Target, a KTSC domain-containing protein from a candidate division KSB1 bacterium: MASAILETKIERQPLKSHKLVSAGYDSDTWTFEVELKNGKVFQYYGVPEYIYKLFEEEDAKARFFDEYIKDAGYSFSQVD

Starting antibody Fv: VH: QVQLQQPGTELVNPGASLKMSCKTSGYTFTNHYMHWVKQTPGQGLEWIGAINPYDGSTSYSQKFKGKATLTTDTSSSTAYMQLSSLTSEDSAVYYCARAEYNSLAYWGQGTSVTVSS VL: QIVLTQSPSSLAVSVGEKVTLSCKSSQSHPHPLILLLRLAWYQQKSGRSPKLLLHWGYVRASGVPDRFTGSGSGTDFTLTISSVKAEDLAVYYCQQLHKMRITFGGGTKLEIK

Predicted complex (target, then binder):
């Protein structure tokens, strides 16, 4: 039996940023997903919803993503 | 089962360099940060640095800049730490630990380094 | 540079007693839960590697008994053991992680009378 890897389907919203294209969050799985300008898509796991709410409010989205999500030590995967 | 395997002991001469390994299994090596931690007997935990195996980027504690160098070999799923110019102050147990969320969920058993006089 | 200060440095309690261990951060943040959500707690028994107890300041890692709870806000955090068992003899560390960087507290040594 193949191991069932449940792919999280996350609806992304477009962003105004020179680095980030779109992002989304699944509160049931605590998964943040982001699409970068180079076309790559990453998921970050175990991101508390409080952090995502702050990301939604932030004007400087790319800087927030780098500091509070990308470089915060969460495990991640490239999913596209 | 996530496993981090470290050599148990290393005896080294003062002034030498030591490159120690942390061989991993049971997970996708490039998806998780790897951290290194020093513990001197009877003392607390000291963070040395971290490496992102996906892109090779590193961060070091100021105390260990110039002392420690972190690298990885993705083909063997192994993280390395090199300690340079060893002194008796470097005698300690050194752990590798894999990040999960905001914490270090998986730890190696530690490499006990003794710098002989 | 962030410093985590743990208190007390050591204590001895009897089996069944409630224990509260303190961890304080030297750096504040305008969002009241951000520092808690960067915090982790570890247990280290003599001769062993540290063992993760809590993620995000309060969420138990797999296999950790429910007698271990975490809380806090702002810069003040606690680990509580509701009814200490003999097997809880250890040193307990708090830790914060931010920008790939980790700071550990100095530890609290828990002894069982």
């Amino acid at each position: 039996m193949a191991s069932a890897i449940l792919e999280t389907k996350i609806e992304r919203q477009p962003l105004k940023s020179h680095k980030l294209v779109s992002a989304g969050y699944d509160s049931d799985t605590w998964t943040f997903e982001v699409e970068l300008k180079n076309g790559k898509v990453f998921q970050y796991y175990g991101v508390p919803e409080y952090i995502y709410k702050l990301f939604e409010e932030e004007d400087a989205k790319a800087r927030f993503f780098d500091e509070y999500i990308k470089d915060a030590g969460y495990s991640f995967s490239q999913v596209d | 089962q996530v496993q981090l395997q470290q050599p148990g002991t290393e005896l080294v001469n003062p002034g030498a360099s030591l490159k120690m390994s942390c061989k991993t299994s049971g997970y996708t090596f490039t998806n998780h940060y790897m951290h290194w931690v020093k513990q001197t007997p009877g003392q607390g935990l000291e963070w040395i640095g971290a490496i992102n195996p996906y892109d090779g980027s590193t961060s070091y504690s100021q105390k260990f800049k110039g002392k420690a160098t972190l690298t990885t070999d993705t083909s063997s799923s192994t993280a390395y730490m090199q300690l340079s110019s060893l002194t008796s102050e470097d005698s300690a147990v050194y752990y590798c630990a894999r990040a999960e969320y905001n914490s270090l969920a998986y730890w190696g058993q530690g490499t006990s380094v003794t710098v002989s006089s | 540079q962030i410093v985590l200060t743990q208190s007390p440095s050591s204590l001895a309690v009897s089996v069944g007693e409630k224990v509260t261990l303190s961890c304080k951060s030297s750096q504040s943040h305008p969002h009241p839960l951000i520092l808690l959500l960067r915090l982790a707690w570890y247990q280290q028994k003599s001769g062993r590697s540290p063992k993760l107890l809590l993620h995000w300041g309060y969420v138990r890692a797999s296999g950790v008994p429910d007698r271990f709870t975490g809380s806090g806000s702002g810069t003040d955090f606690t680990l509580t053991i509701s009814s200490v068992k003999a097997e809880d003899l250890a040193v307990y560390y708090c830790q914060q992680l931010h920008k790939m960087r980790i700071t550990f507290g100095g530890g609290t040594k828990l002894e069982i009378k």

The site had a helical side, including Tyr50, Leu54, Glu67 and Tyr68, which faced VL, and a strand side around Phe42, Phe76 and Gln78, which faced VH. The loop from Ala72 to Ser75 linked them. Antibody residues are marked VH or VL and numbered sequentially along each chain; unmarked residues are the target's. All structures and binding outcomes were computed, and none was measured. Each mutant was made from the template, the best design at that point.

The first mutant combined VH threonine 30 to glutamine with VL leucine 37 to isoleucine. Effect on affinity: none expected. VH position 30 only grazed Phe76 either way. VL Ile37 kept the contact with Pro48 and exchanged Tyr50 for Ile51, apparently an even trade of hydrophobic neighbours. The template stayed.

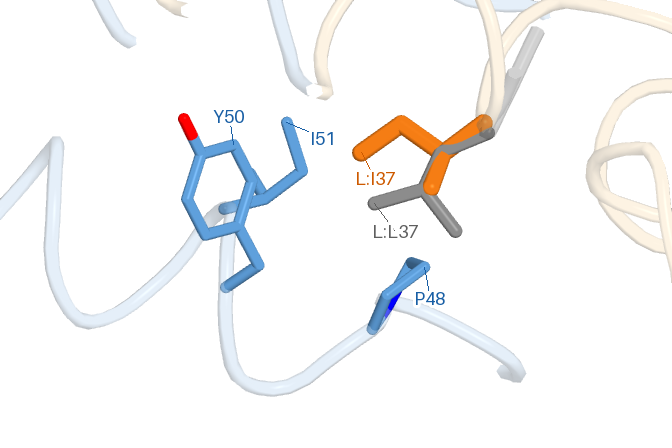
VL leucine 37 to isoleucine beside Pro48, Tyr50 and Ile51, with the old side chain gray, the new one orange and target residues blue. In every panel, a dashed line is a polar contact in that particular model; the text follows the consensus of the predictions, so the two can differ.

With VH asparagine 102 to valine and VL histidine 29 to asparagine, predicted recognition of the target was better. VH Asn102 in CDR-H3 had lacked a steady partner, whereas valine lay against Tyr74. VL Asn29 preserved the hydrogen bond to Tyr68. A nonpolar side chain meeting an aromatic ring was a plausible benefit, though neither substitution was tested alone. Both entered the template.

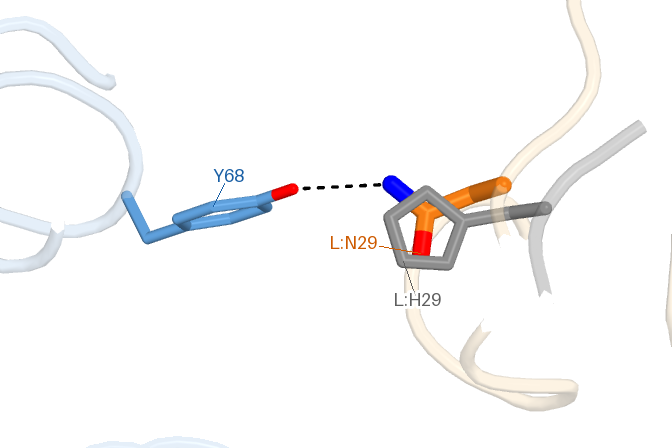
VL histidine 29 to asparagine beside Tyr68.

Given VL lysine 99 to tyrosine, binding was expected to be essentially unaltered. Lysine had rested against Glu67, and the ring touched Asp71 as well. The wider contact brought no clear gain, and the template kept lysine.

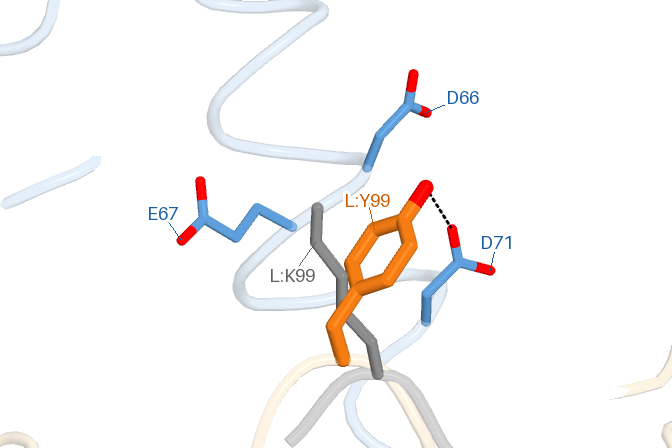
VL lysine 99 to tyrosine near Asp66, Glu67 and Asp71.

Pairing VH asparagine 31 to arginine with VL lysine 99 to tyrosine gave no predicted gain or loss. Arginine kept the main-chain hydrogen bond with Phe76, lost asparagine's side-chain bond to that backbone, and leaned on Ser77. VL Tyr99 again reached Asp71, now with a backbone hydrogen bond. Neither was adopted.

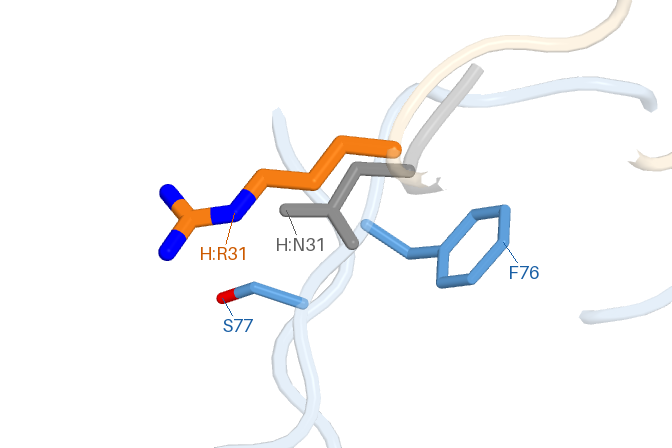
VH asparagine 31 to arginine beside Phe76 and Ser77.

With VH tyrosine 101 to lysine in place, the binder was predicted to outperform the template. Tyrosine had contacted Tyr45 and Gly46 and shared a backbone hydrogen bond with Tyr74; lysine lay against Trp30 and Gly46. Hydrogen bonds from VH Asn31 and VH Tyr33 to the target backbone also disappeared, so the contacts did not readily explain the gain. Lysine was carried forward.

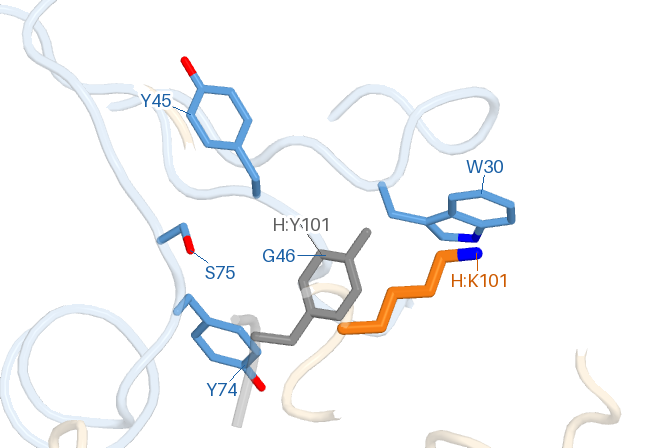
VH tyrosine 101 to lysine among Trp30, Tyr45, Gly46 and Tyr74.

After VL arginine 38 to leucine, computed affinity increased. Arginine had only brushed Glu67, Tyr68 and Ala72, while leucine settled against Tyr68, suggesting that this spot suited a compact hydrophobic group better than a long charged one. VH Asn31 and VH Tyr33 recovered their bonds to the Phe76 and Lys70 backbones, and VH Tyr33 gained one to Asp71. This mutant became the template.

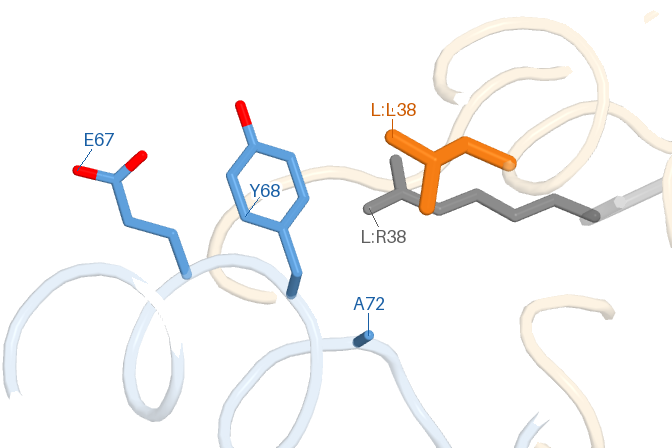
VL arginine 38 to leucine near Glu67, Tyr68 and Ala72.

VH asparagine 31 to arginine was then tried alone. Predicted effect on affinity: detrimental. Main-chain pairing with Phe76 and packing against Phe76 and Ser77 survived, but the side-chain bond to the Phe76 backbone was lost, as was the bond from VH His32 to Ser75. Arginine had been tolerated in the earlier pair, so its cost seemed to depend on context. Asparagine stayed.

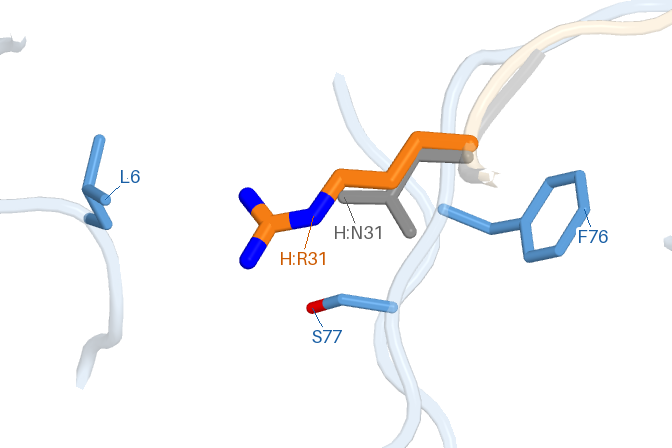
VH asparagine 31 to arginine with Leu6, Phe76 and Ser77.

In the mutant carrying VH asparagine 31 to methionine and VL proline 32 to isoleucine, modelled recognition was poorer. Methionine touched Tyr45 and Phe76 but could not donate asparagine's side-chain hydrogen bond, and VH His32 again lost its bond to Ser75. VL position 32 remained at the fringe of Tyr50. The loss could not be assigned to either substitution, and both were discarded.

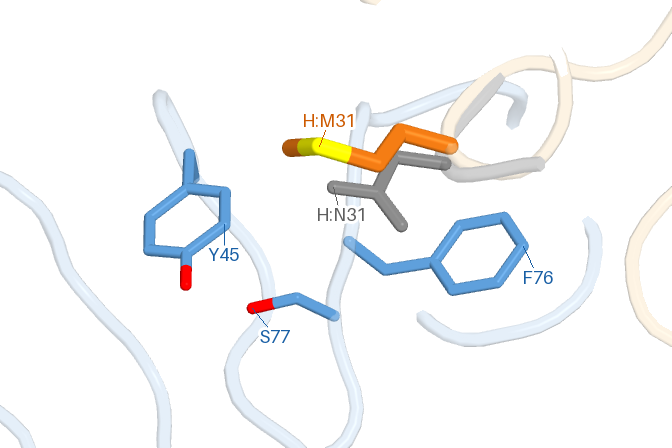
VH asparagine 31 to methionine near Tyr45, Phe76 and Ser77.

Given VH asparagine 31 to isoleucine, binding was expected to be greatly diminished. No reliable pose emerged, so new contacts could not be read. A branched, nonpolar side chain may have fitted poorly where asparagine had bonded to the Phe76 backbone. The template was unchanged.

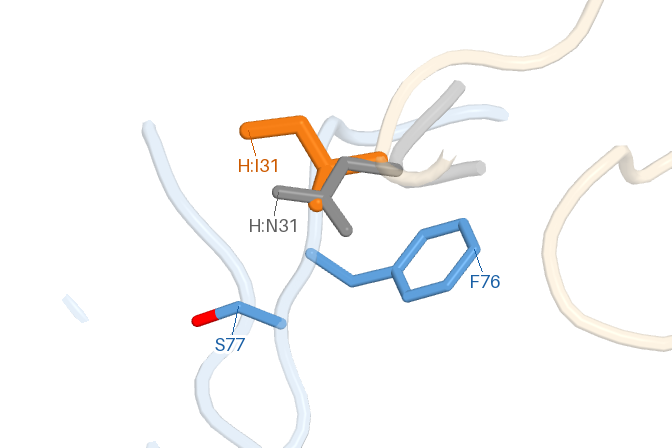
VH asparagine 31 to isoleucine with Phe76 and Ser77.

The VH asparagine 52 to histidine mutant was one to drop, predicted to bind far worse. Asparagine in CDR-H2 had scarcely reached Phe76. Histidine pressed against it, while VH Asn31 lost its side-chain hydrogen bond and its packing against Phe76 and Ser77. The larger ring appeared to gain its contact by displacing a neighbour.

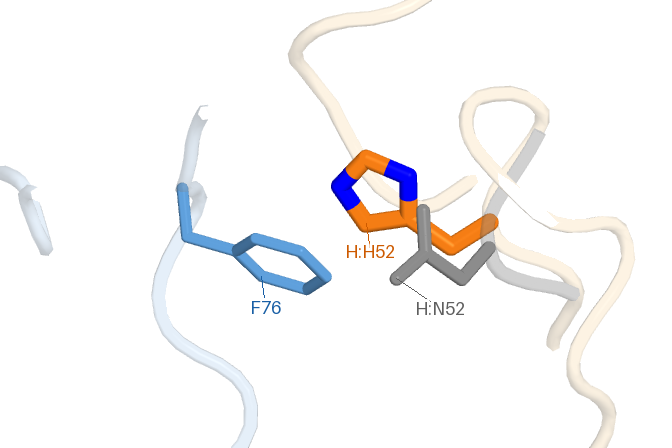
VH asparagine 52 to histidine beside Phe76, with the old binder laid onto the new pose.

With VH histidine 32 to glutamate and VL leucine 33 to tyrosine, the binder fell far below the template in predicted binding. Both positions kept their partners, Ser75 and Tyr50 respectively. Elsewhere, VH Tyr33 lost its bond to Asp71, VH Glu100 its backbone bond with Gly73, and VL Ile34 its contact with Ile51. Added charge or bulk may have shifted the loops; neither substitution was isolated or kept.

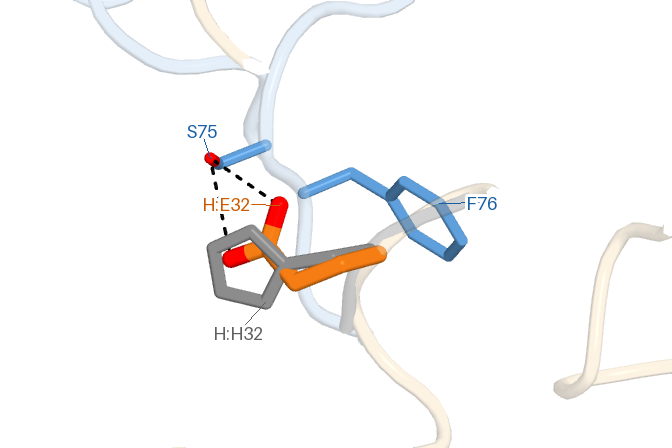
VH histidine 32 to glutamate beside Ser75 and Phe76.

After VH arginine 98 to serine, predicted affinity decreased. Neither residue touched the target steadily, yet VH His32 lost its bond to Ser75 and VH Ala99 its contact with Gly73. Arginine at the base of CDR-H3 may have supported the loop's shape, and it was retained.

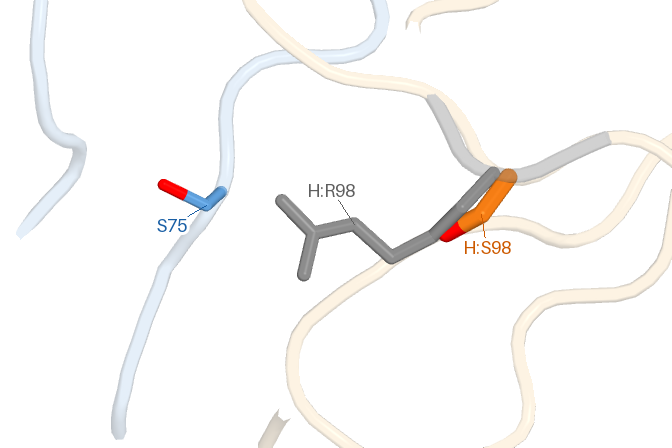
VH arginine 98 to serine with Ser75.

The next mutant joined VL leucine 97 to isoleucine with VL lysine 99 to tyrosine. Predicted effect on affinity: beneficial. Isoleucine kept the contact with Ala72. Tyrosine replaced lysine's salt bridge to Glu67 with a hydrogen bond and lay across Asp66 and Glu67, while VL Trp56 gained packing and a hydrogen bond with Tyr74. Tyrosine had been neutral on an older template, so the gain could have come from isoleucine, the pairing or the changed background. Both were adopted.

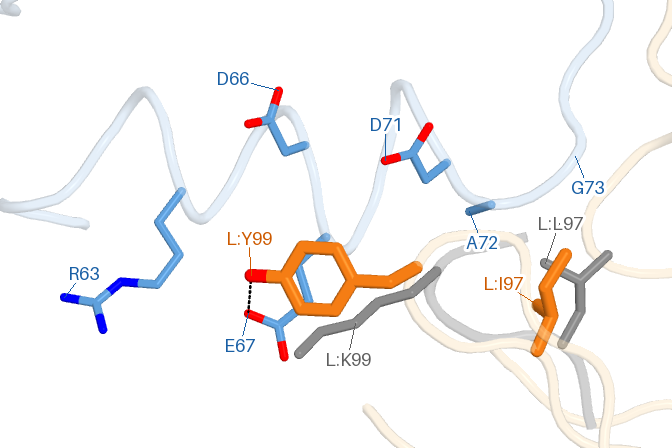
VL leucine 97 to isoleucine and VL lysine 99 to tyrosine near Asp66, Glu67, Asp71 and Ala72.

In the VH lysine 101 to leucine mutant, computed recognition was poorer. Leucine kept the Gly73 backbone bond and the Tyr74 contact and added Gly46, but VL Trp56 lost its hydrogen bond to Tyr74. Lysine had now outranked both tyrosine and leucine, hinting that its flexibility or charge mattered. It stayed.

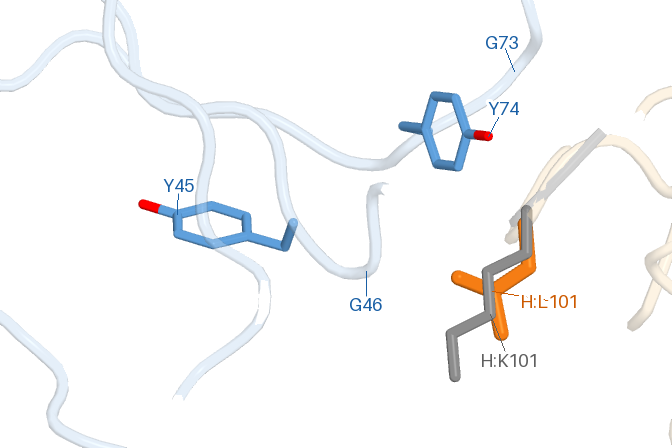
VH lysine 101 to leucine among Tyr45, Gly46, Gly73 and Tyr74.

Given VL isoleucine 34 to leucine, expected binding was about the same. Isoleucine had touched Ile51, Leu54, Phe64 and Tyr68; leucine reached only Leu54 and Tyr68. This hydrophobic patch seemed to accept either isomer. The bond from VL Trp56 to Tyr74 disappeared here too, without evident cost. The template kept isoleucine.

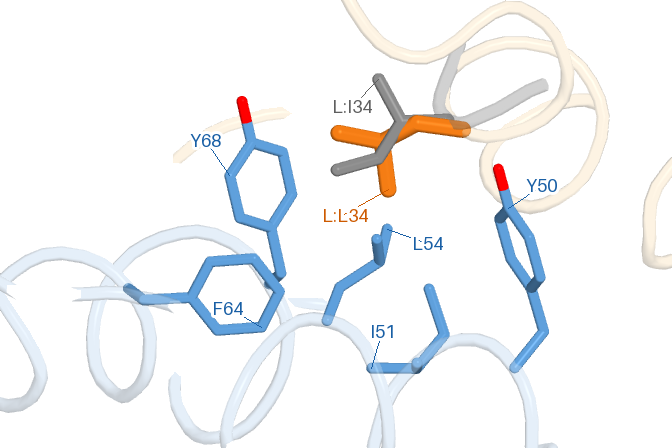
VL isoleucine 34 to leucine among Ile51, Leu54, Phe64 and Tyr68.

The VH histidine 32 to phenylalanine mutant brought neither gain nor loss in predicted binding. Either ring rested on Ser75. VH Asn31 lost its side-chain hydrogen bond and its Ser77 contact, perhaps offset by VL Met100 reaching Gly73. Histidine remained.

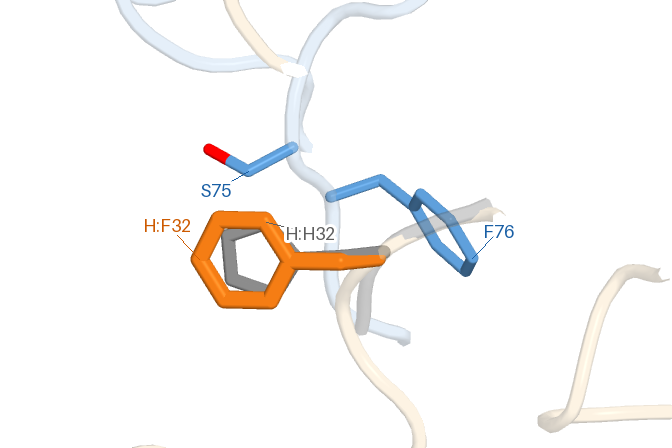
VH histidine 32 to phenylalanine beside Ser75 and Phe76.

With VH tyrosine 33 to histidine in place, the binder was predicted to outperform the template. The smaller ring stayed against Phe76 but gave up the hydrogen bonds to Asp71 and the Lys70 backbone. Those bonds were apparently dispensable, though the contacts left the gain unexplained. Histidine was kept.

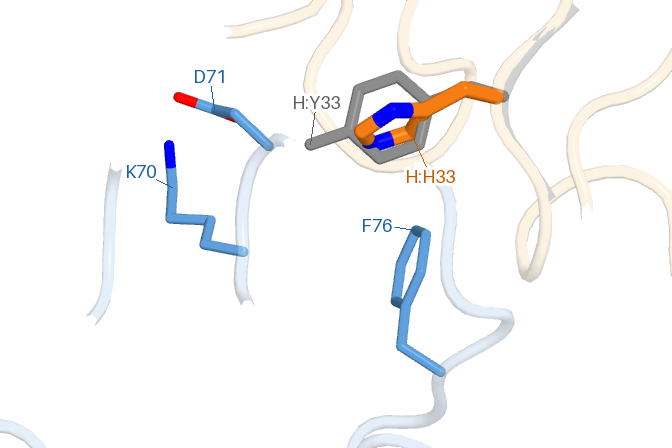
VH tyrosine 33 to histidine near Lys70, Asp71 and Phe76.

That mutant was the best overall, with a confidently modelled interface and far better predicted binding than the start. It carried VH His33, VH Lys101, VH Val102, VL Asn29, VL Leu38, VL Ile97 and VL Tyr99.

Final design: VH: QVQLQQPGTELVNPGASLKMSCKTSGYTFTNHHMHWVKQTPGQGLEWIGAINPYDGSTSYSQKFKGKATLTTDTSSSTAYMQLSSLTSEDSAVYYCARAEKVSLAYWGQGTSVTVSS VL: QIVLTQSPSSLAVSVGEKVTLSCKSSQSNPHPLILLLLLAWYQQKSGRSPKLLLHWGYVRASGVPDRFTGSGSGTDFTLTISSVKAEDLAVYYCQQIHYMRITFGGGTKLEIK

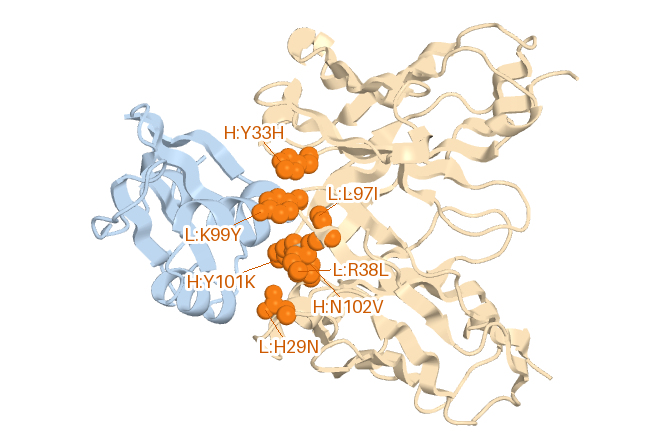
The whole final complex, with the target pale blue, the binder pale orange and side chains that differ from the start as orange spheres.

On the helical side, the predictions favored aliphatic residues at VL 34, 37 and 38 against Tyr50, Ile51, Leu54, Phe64 and Tyr68. The best design also had hydrogen-bonding side chains at VL 29 and 98 for Tyr68 and Glu67, and VL Ile97 and VL Tyr99 together over Ala72, Asp66 and Glu67. In the middle, the predictions favored backbone pairing with Asp71, Ala72 and Gly73, with VH Lys101, VH Val102 and VL Trp56 gathered around Tyr74. On the strand side, they favored VH Asn31 along the Phe76 backbone, with the rings of VH His33 and VH Tyr54 against that residue.

They disfavored long or hydrophobic replacements at VH 31, histidine at VH 52, serine at VH 98, tyrosine or leucine at VH 101, and VH Glu32 combined with VL Tyr33. Extra contact alone was a poor guide to predicted binding, especially when neighbouring residues lost their hold.